Interviewer: The target is an HPr family phosphocarrier protein from Domibacillus.

Target sequence: MVEKKVIVQLQNGLQARGAAHFVQKASNFESNITIVLKQRKFIAAKSIMGVMASAIKKGEEVMLVADGSNEQKSEAALEAFLLNQE

Starting antibody Fv: VH: QVQLVQSGAEVKKPGASVKVSCKASGYTFTDYDLNWVRQAPGQGLEWMGNISASSGSTNYNEKFKNRVTMTRDTSTSTVYMELSSLRSEDTAVYYCARSERSKLGYWGQGTLVTVSS VL: DIVMTQSPDSLAVSLGERATINCKSSQSLLFENFGRNVLTWYQQKPGQPPKLLIYWASTRASGVPDRFSGSGSGTDFTLTISSLQAEDVAVYYCQNVFGFLSTFGGGTKVEIK

A model of the two together, with the target as the first chain:
Amino acid sequence: MVEKKVIVQLQNGLQARGAAHFVQKASNFESNITIVLKQRKFIAAKSIMGVMASAIKKGEEVMLVADGSNEQKSEAALEAFLLNQE
Amino acid sequence: QVQLVQSGAEVKKPGASVKVSCKASGYTFTDYDLNWVRQAPGQGLEWMGNISASSGSTNYNEKFKNRVTMTRDTSTSTVYMELSSLRSEDTAVYYCARSERSKLGYWGQGTLVTVSS
Amino acid sequence: DIVMTQSPDSLAVSLGERATINCKSSQSLLFENFGRNVLTWYQQKPGQPPKLLIYWASTRASGVPDRFSGSGSGTDFTLTISSLQAEDVAVYYCQNVFGFLSTFGGGTKVEIK
Repeated sequence: MVEKKVIVQLQNGLQARGAAHFVQKASNFESNITIVLKQRKFIAAKSIMGVMASAIKKGEEVMLVADGSNEQKSEAALEAFLLNQE
Repeated sequence: QVQLVQSGAEVKKPGASVKVSCKASGYTFTDYDLNWVRQAPGQGLEWMGNISASSGSTNYNEKFKNRVTMTRDTSTSTVYMELSSLRSEDTAVYYCARSERSKLGYWGQGTLVTVSS
Repeated sequence: DIVMTQSPDSLAVSLGERATINCKSSQSLLFENFGRNVLTWYQQKPGQPPKLLIYWASTRASGVPDRFSGSGSGTDFTLTISSLQAEDVAVYYCQNVFGFLSTFGGGTKVEIK
């Protein structure tokens, strides 16, 4: 299990297309991936409804948690996506 | 080996500020958060907050958020904790500790801060 | 905020006997997505920083003797020392380690009877 705090840099946060692309990228990994929010809310990264309902905005700090055979790669890839580095 | 080396003991008067440093070595500094934990004489451990070494983002215990400032310098792999408006009840040993996998596995040696008139 | 309550405050145990320390949290520490309780135990001897003993409620840290074990789930957790040794005289703390907020229990002092 790996965990990393990330400040979201996507211009529209995780809304509509950003949410869809994030979920698609998360779904390419076998690891169990969760977004953790400050209010102890846990959002499955592979759930489009969960991610969209989260209303995560640019500038919000979240924690990515990945657990599985490719946990390092999945965390790094999703972190880079949230940092608008792809 | 992972090491966290803190600055030396300090004696302060009420109303002053103190800035404690924590220099990290033996790992990639920006991969982990650093925490500050204090312990008053004969008392338990009290979490003060943490800082992301990569982004500089901070999360403070509400008890301290109006008096504490945590910063980091990635060029020197050092974290700082500054506590302002000191009172006698701020007399404590201040520890830095590295977060990983929901645990504090590596701790600094502690810095005694004494606040007395 | 999560309140962590340890009991007892102090405990006197004969050498070779079992020591049992309890920790209760005001909210569940179960990270349901991963089936893990985010609860950590530390040992602290006088004049030293705390030392990690147990994480995820029941996983021993590297180098921790087998006589230390952690158990429990949700809001109720236990640290057990199966056969107390002289070097186990210390104060023990539980901690809820959440990446945005953390809370320690009040500590339990273990002494030799």

Designer: All structures and binding effects here are computed predictions, not measurements.

Interviewer: Numbering each chain sequentially, with H: for heavy, L: for light and target residues unprefixed, what do L:L30Y, L:N33R and L:L101T do?

Designer: Predicted affinity is essentially unchanged. In CDR-L1, L:R33 keeps the asparagine's hydrogen bonds to N32 and T34 and reaches A44, while the other two positions make no stable contact. H:N59 loses its bond to K38. The starting design remains the current lead.

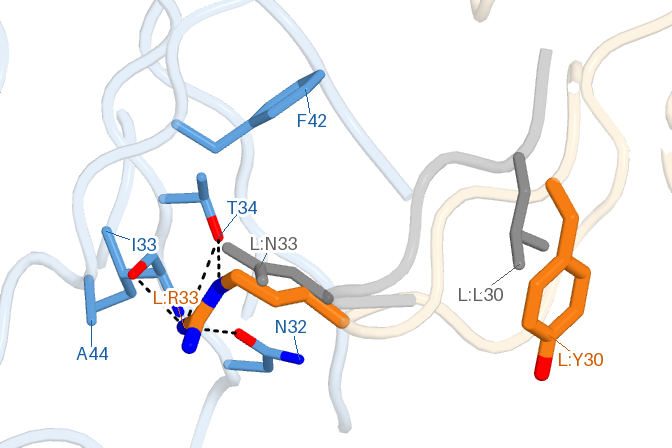
L:N33R and L:L30Y near N32, T34 and A44, with old side chains gray, new ones orange and target residues blue. Dashes in these pictures mark polar contacts in a single prediction; only those that persist from model to model count as bonds in the text.

Interviewer: What about H:T30W, L:N96E and L:F100E?

Designer: They are predicted to weaken binding greatly, leaving no reliable pose. The first two positions only grazed the target, but L:F100, in CDR-L3, lay against K5, L37, K38, E61, V62 and M63. Glutamate probably suits that partly greasy patch poorly, though its effect isn't isolated.

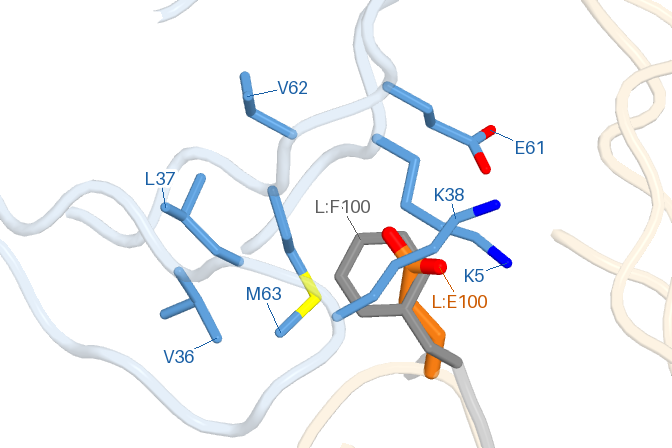
L:F100E overlaid on the earlier pose, among K5, L37, E61 and M63.

Interviewer: And H:S55L, H:S57T and L:F100M?

Designer: This mutant is predicted to bind worse. The pose shifts: in CDR-H2, H:L55 meets A76, E79 and A80, and H:T57 bonds to K4 and E79 instead of E61. L:M100 leaves the phenylalanine's patch and merely brushes E3, and the salt bridge from H:D33 to K5 disappears.

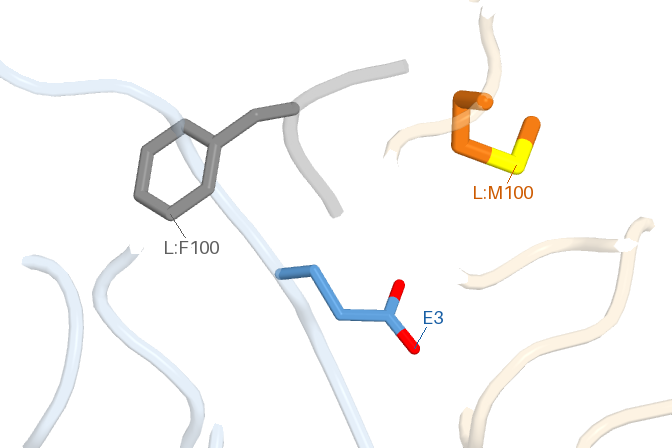
L:F100M and E3, with the old binder overlaid on the new pose.

Interviewer: How do L:F31I and L:V38T fare?

Designer: Predicted affinity rises, making this the current lead. In CDR-L1, L:F31 touched T34, V36, F42 and V65, whereas the smaller isoleucine keeps only F42. L:T38 just reaches R40, which valine didn't. These contacts don't readily explain the gain.

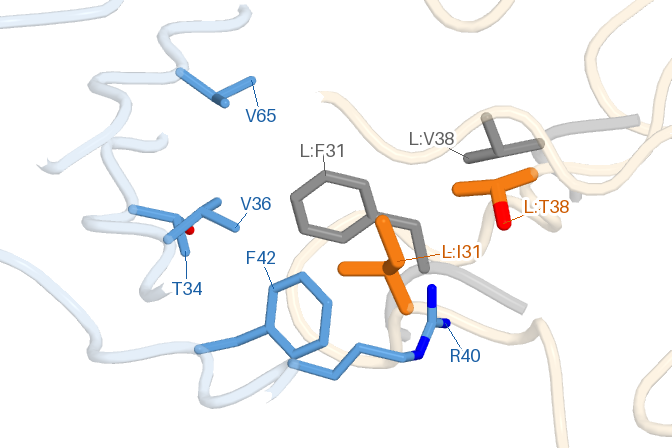
L:F31I and L:V38T with T34, V36, R40, F42 and V65.

Interviewer: What happens with H:N50D, H:N59E and L:S28E?

Designer: Predicted affinity falls sharply. In CDR-H2, hydrogen bonds become salt bridges, H:D50 with K5 and H:E59 with K38, while L:E28 stays marginal to R40. But H:E59 also sits near the negative E61, and repulsion may offset the new pairings. L:F98 also loses K38 and R40.

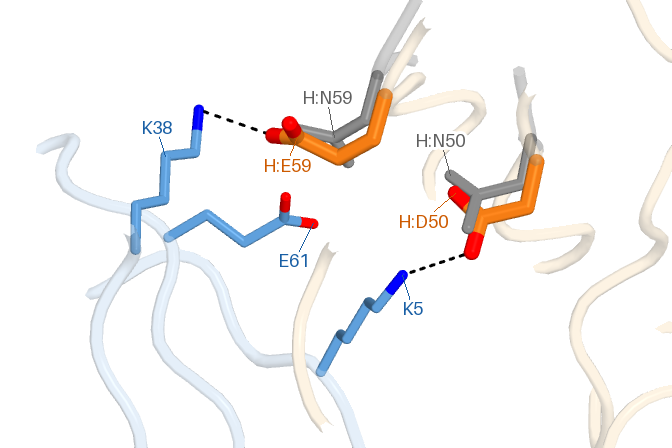
H:N59E and H:N50D beside K5, K38 and E61.

Interviewer: And H:S102F with L:F98D?

Designer: The pair is predicted to strengthen binding and becomes the current lead. In CDR-H3, a serine that skimmed E3 gives way to a ring against the hydrophobic M63 and V65. In CDR-L3, L:D98 gives up V36, K38 and F42 but forms a salt bridge with R40, which also gains hydrogen bonds from L:T38 and the L:L29 backbone. Both substitutions match their surroundings, so either could contribute.

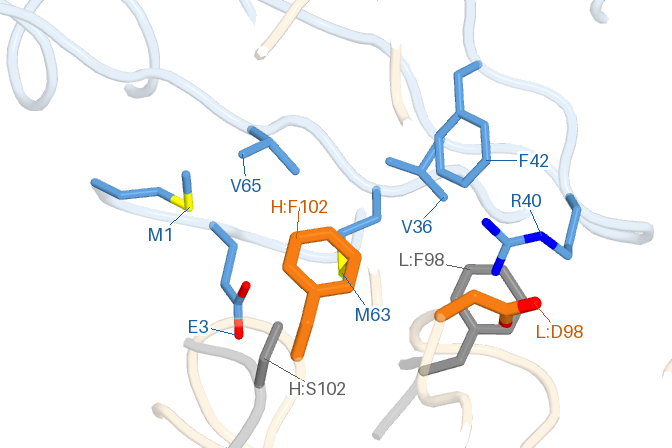
L:F98D and H:S102F with R40, M63 and V65.

Interviewer: What do H:D31N and H:D33I do in CDR-H1?

Designer: They are predicted to diminish binding. Position H:31 has no lasting contact either way. H:I33 still rests against K5 but cannot make the aspartate's salt bridge, a plausible cost in this setting.

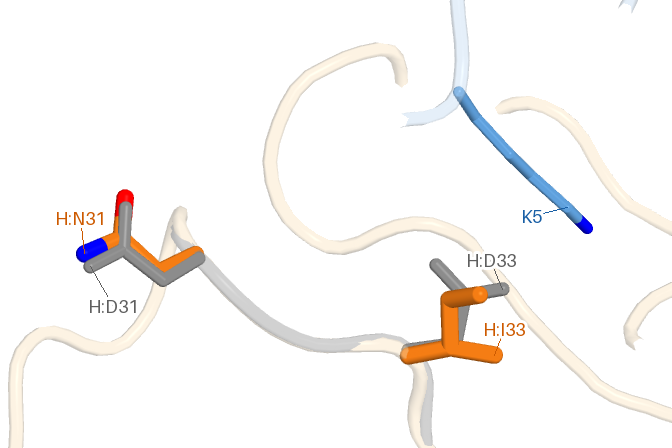
H:D33I and H:D31N shown with K5.

Interviewer: What about H:D33F, L:S28A and L:F100W?

Designer: This mutant is predicted to bind far worse. H:F33 touches K5 without the salt bridge, and L:A28, like serine, hardly meets R40. L:W100 hydrogen-bonds to the V36 and L37 backbone but loses M63. The larger ring may fit poorly, though the substitutions can't be separated.

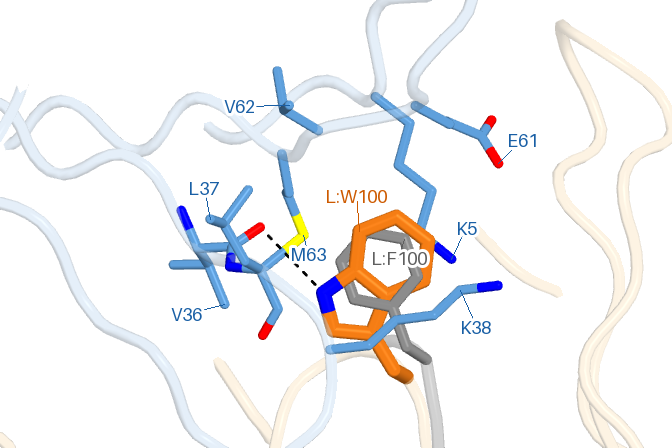
L:F100W among V36, L37, K38 and M63.

Interviewer: And H:S55Y with L:I31S?

Designer: Predicted binding holds about steady, so the current lead stays. H:Y55 lies against V6 and I7, where serine only grazed I7 and E61. L:S31 still touches F42, suggesting that this contact doesn't require a large side chain.

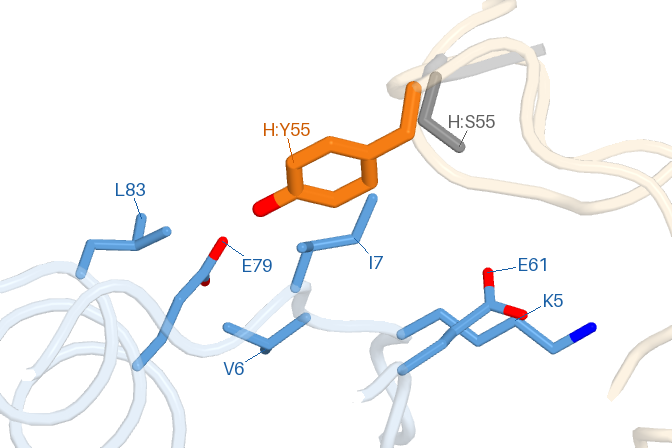
H:S55Y near V6, I7 and E61.

Interviewer: How do H:F102L and L:I31L fare?

Designer: Predicted affinity falls. L:L31 keeps the F42 contact, but H:L102 sits by M1 and E3 instead of covering M63 and V65. Losing that hydrophobic cover is the likelier cause.

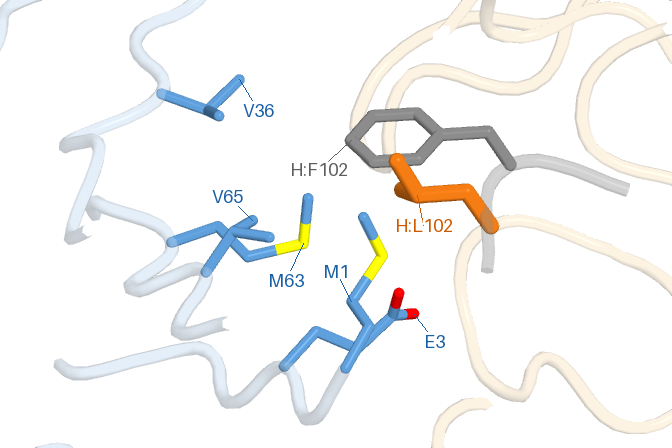
H:F102L with M1, E3, M63 and V65.

Interviewer: What happens with H:D33I, H:S55A and H:K103A?

Designer: Together they are predicted to boost binding, and this becomes the current lead. H:I33 again touches K5 without a salt bridge, H:A55 settles against I7, and position H:103 has no stable contact before or after. H:S52 gains contact with K5, and H:S57 and H:N59 add contacts with E61. Since H:D33I also appeared in a losing mutant, its partners may drive the gain, perhaps through a closer CDR-H2 fit.

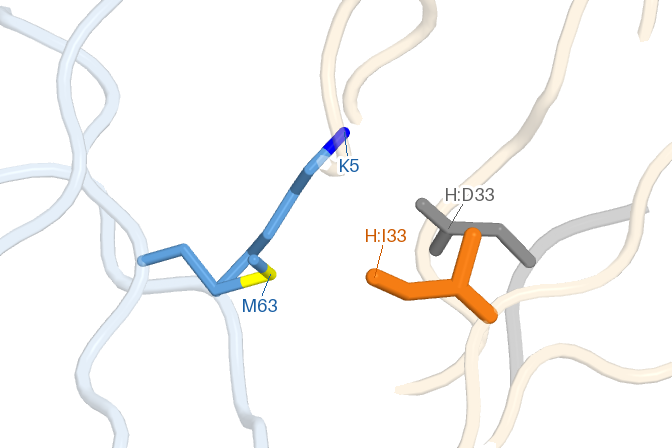
H:D33I with K5 and M63.

Interviewer: And H:S52D, H:S57D and L:N33Y?

Designer: They are predicted to weaken binding markedly. H:D52 adds a bond to the K5 backbone, but H:D57 replaces a hydrogen bond to E61 with a nearby like charge, probably repelling it. L:Y33 keeps T34 and spreads across F42, I43 and A44, losing the N32 bond. The salt bridge from L:D98 to R40 also breaks.

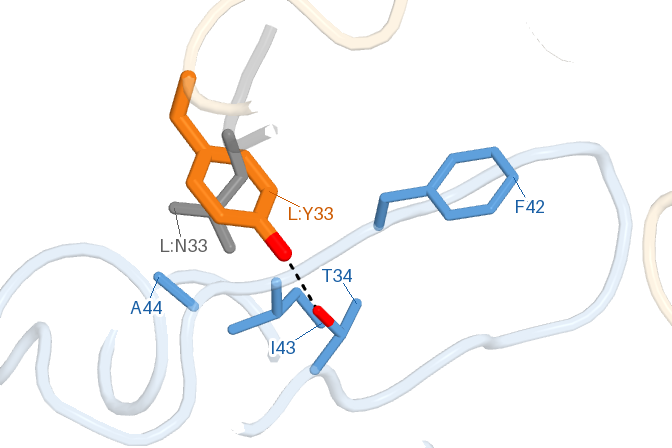
L:N33Y with T34, F42, I43 and A44, the old binder overlaid on the new pose.

Interviewer: What about H:I33N, L:T38V and L:D98F?

Designer: The mutant is predicted to bind worse. H:N33 still touches K5. The light-chain reversions remove the threonine's hydrogen bond and the aspartate's salt bridge to R40, although L:F98 contacts K38, R40 and F42. That suggests R40 prefers polar partners.

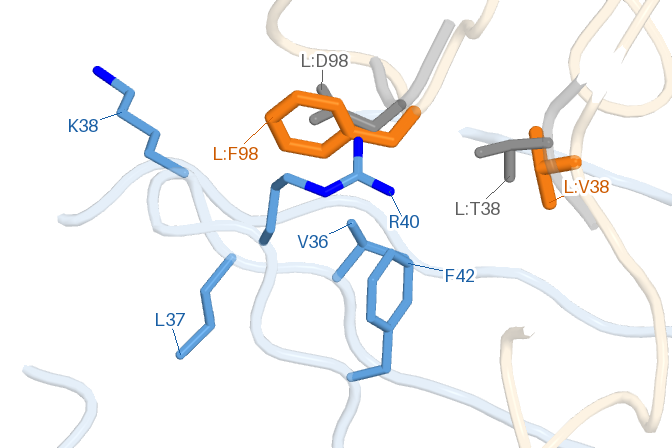
L:D98F and L:T38V near K38, R40 and F42.

Interviewer: And H:D31N with H:R101K?

Designer: Predicted affinity scarcely moves, and the current lead stands. Position H:31 only skims E3 and K4 either way. In CDR-H3, H:101 bonds to E3 through its backbone, which lysine supplies just as arginine does.

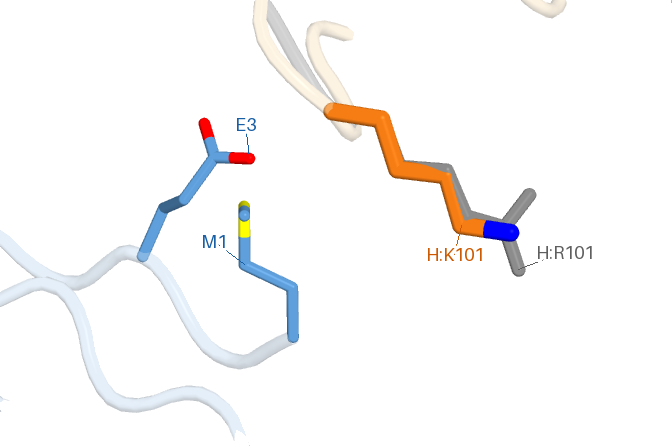
H:R101K beside M1 and E3.

Interviewer: What do L:N33S, L:F34L and L:F100Y do?

Designer: They leave predicted binding about level, so they aren't kept. L:S33 retains the bonds to N32 and T34 but loses A44, and L:L34 keeps T34 and V65 but loses N32. L:Y100 covers most of the phenylalanine's patch and bonds to the V36 and M63 backbone. Lost hydrogen bonds to R40 may cancel any benefit.

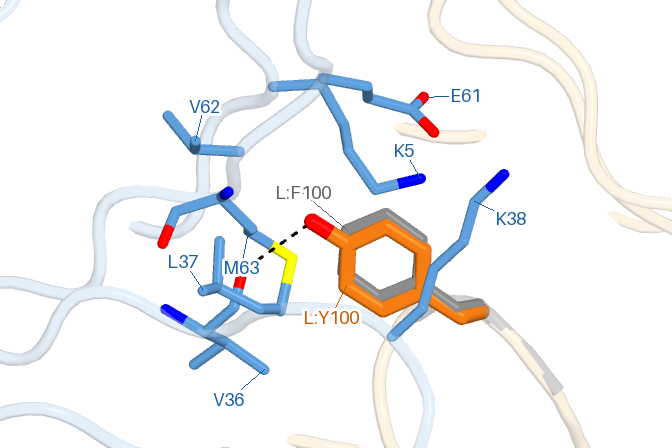
L:F100Y among K5, V36, L37 and M63.

Interviewer: And H:N59F, L:F34L and L:G99M?

Designer: Predicted affinity falls steeply. H:F59 lies against K38 and E61 but cannot make the asparagine's bond to E61, and L:L34 holds only T34. L:M99 loses the glycine's backbone bond to K5 and moves into the patch L:F100 uses, possibly crowding it. L:F34L was tolerated earlier, so the other two are likelier causes.

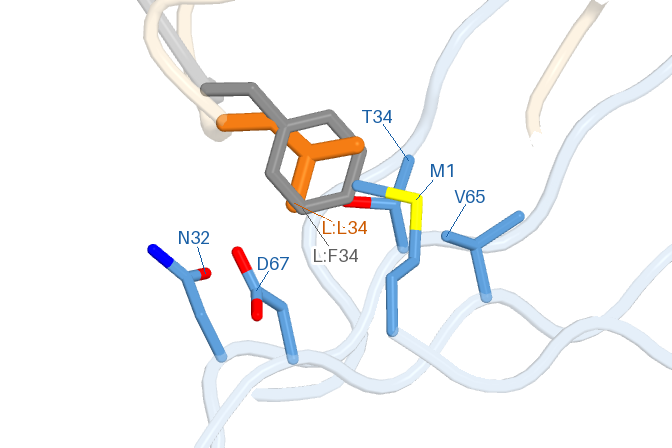
L:F34L with N32, T34 and V65.

Interviewer: Which design comes out best?

Designer: The current lead, carrying H:D33I, H:S55A, H:S102F, H:K103A, L:F31I, L:V38T and L:F98D. It is predicted to bind far better than the start, with a confidently modelled interface.

Final sequence: VH: QVQLVQSGAEVKKPGASVKVSCKASGYTFTDYILNWVRQAPGQGLEWMGNISASAGSTNYNEKFKNRVTMTRDTSTSTVYMELSSLRSEDTAVYYCARSERFALGYWGQGTLVTVSS VL: DIVMTQSPDSLAVSLGERATINCKSSQSLLIENFGRNTLTWYQQKPGQPPKLLIYWASTRASGVPDRFSGSGSGTDFTLTISSLQAEDVAVYYCQNVDGFLSTFGGGTKVEIK

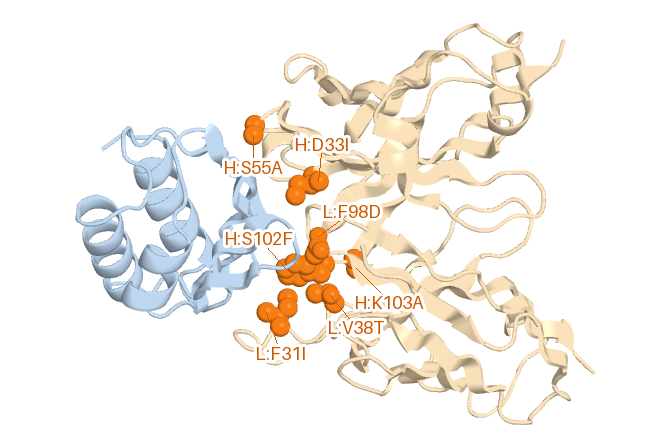
The final complex, with the target pale blue, the binder pale orange and changed side chains as orange spheres.

Interviewer: What does this target want from a binder?

Designer: The predictions favor two aromatic anchors on its strands: phenylalanine at L:100 across the patch around L37 and M63, with tyrosine tolerated, and phenylalanine at H:102 over M63 and V65. They favor polar partners for the loop residue R40, namely aspartate at L:98 and threonine at L:38. Small, neutral hydrogen bonders at H:57 and H:59 suit E61, and glycine at L:99 goes with a backbone bond to K5. A salt bridge from H:33 to K5 is dispensable in the right company, and H:31 and L:31 allow some variety.

The predictions disfavor acidic side chains near E61, even when a lysine is within reach, as well as bulk at L:99 and glutamate, methionine or tryptophan at L:100. Each of these lessons rests on mutants with several substitutions, so individual credit remains an inference.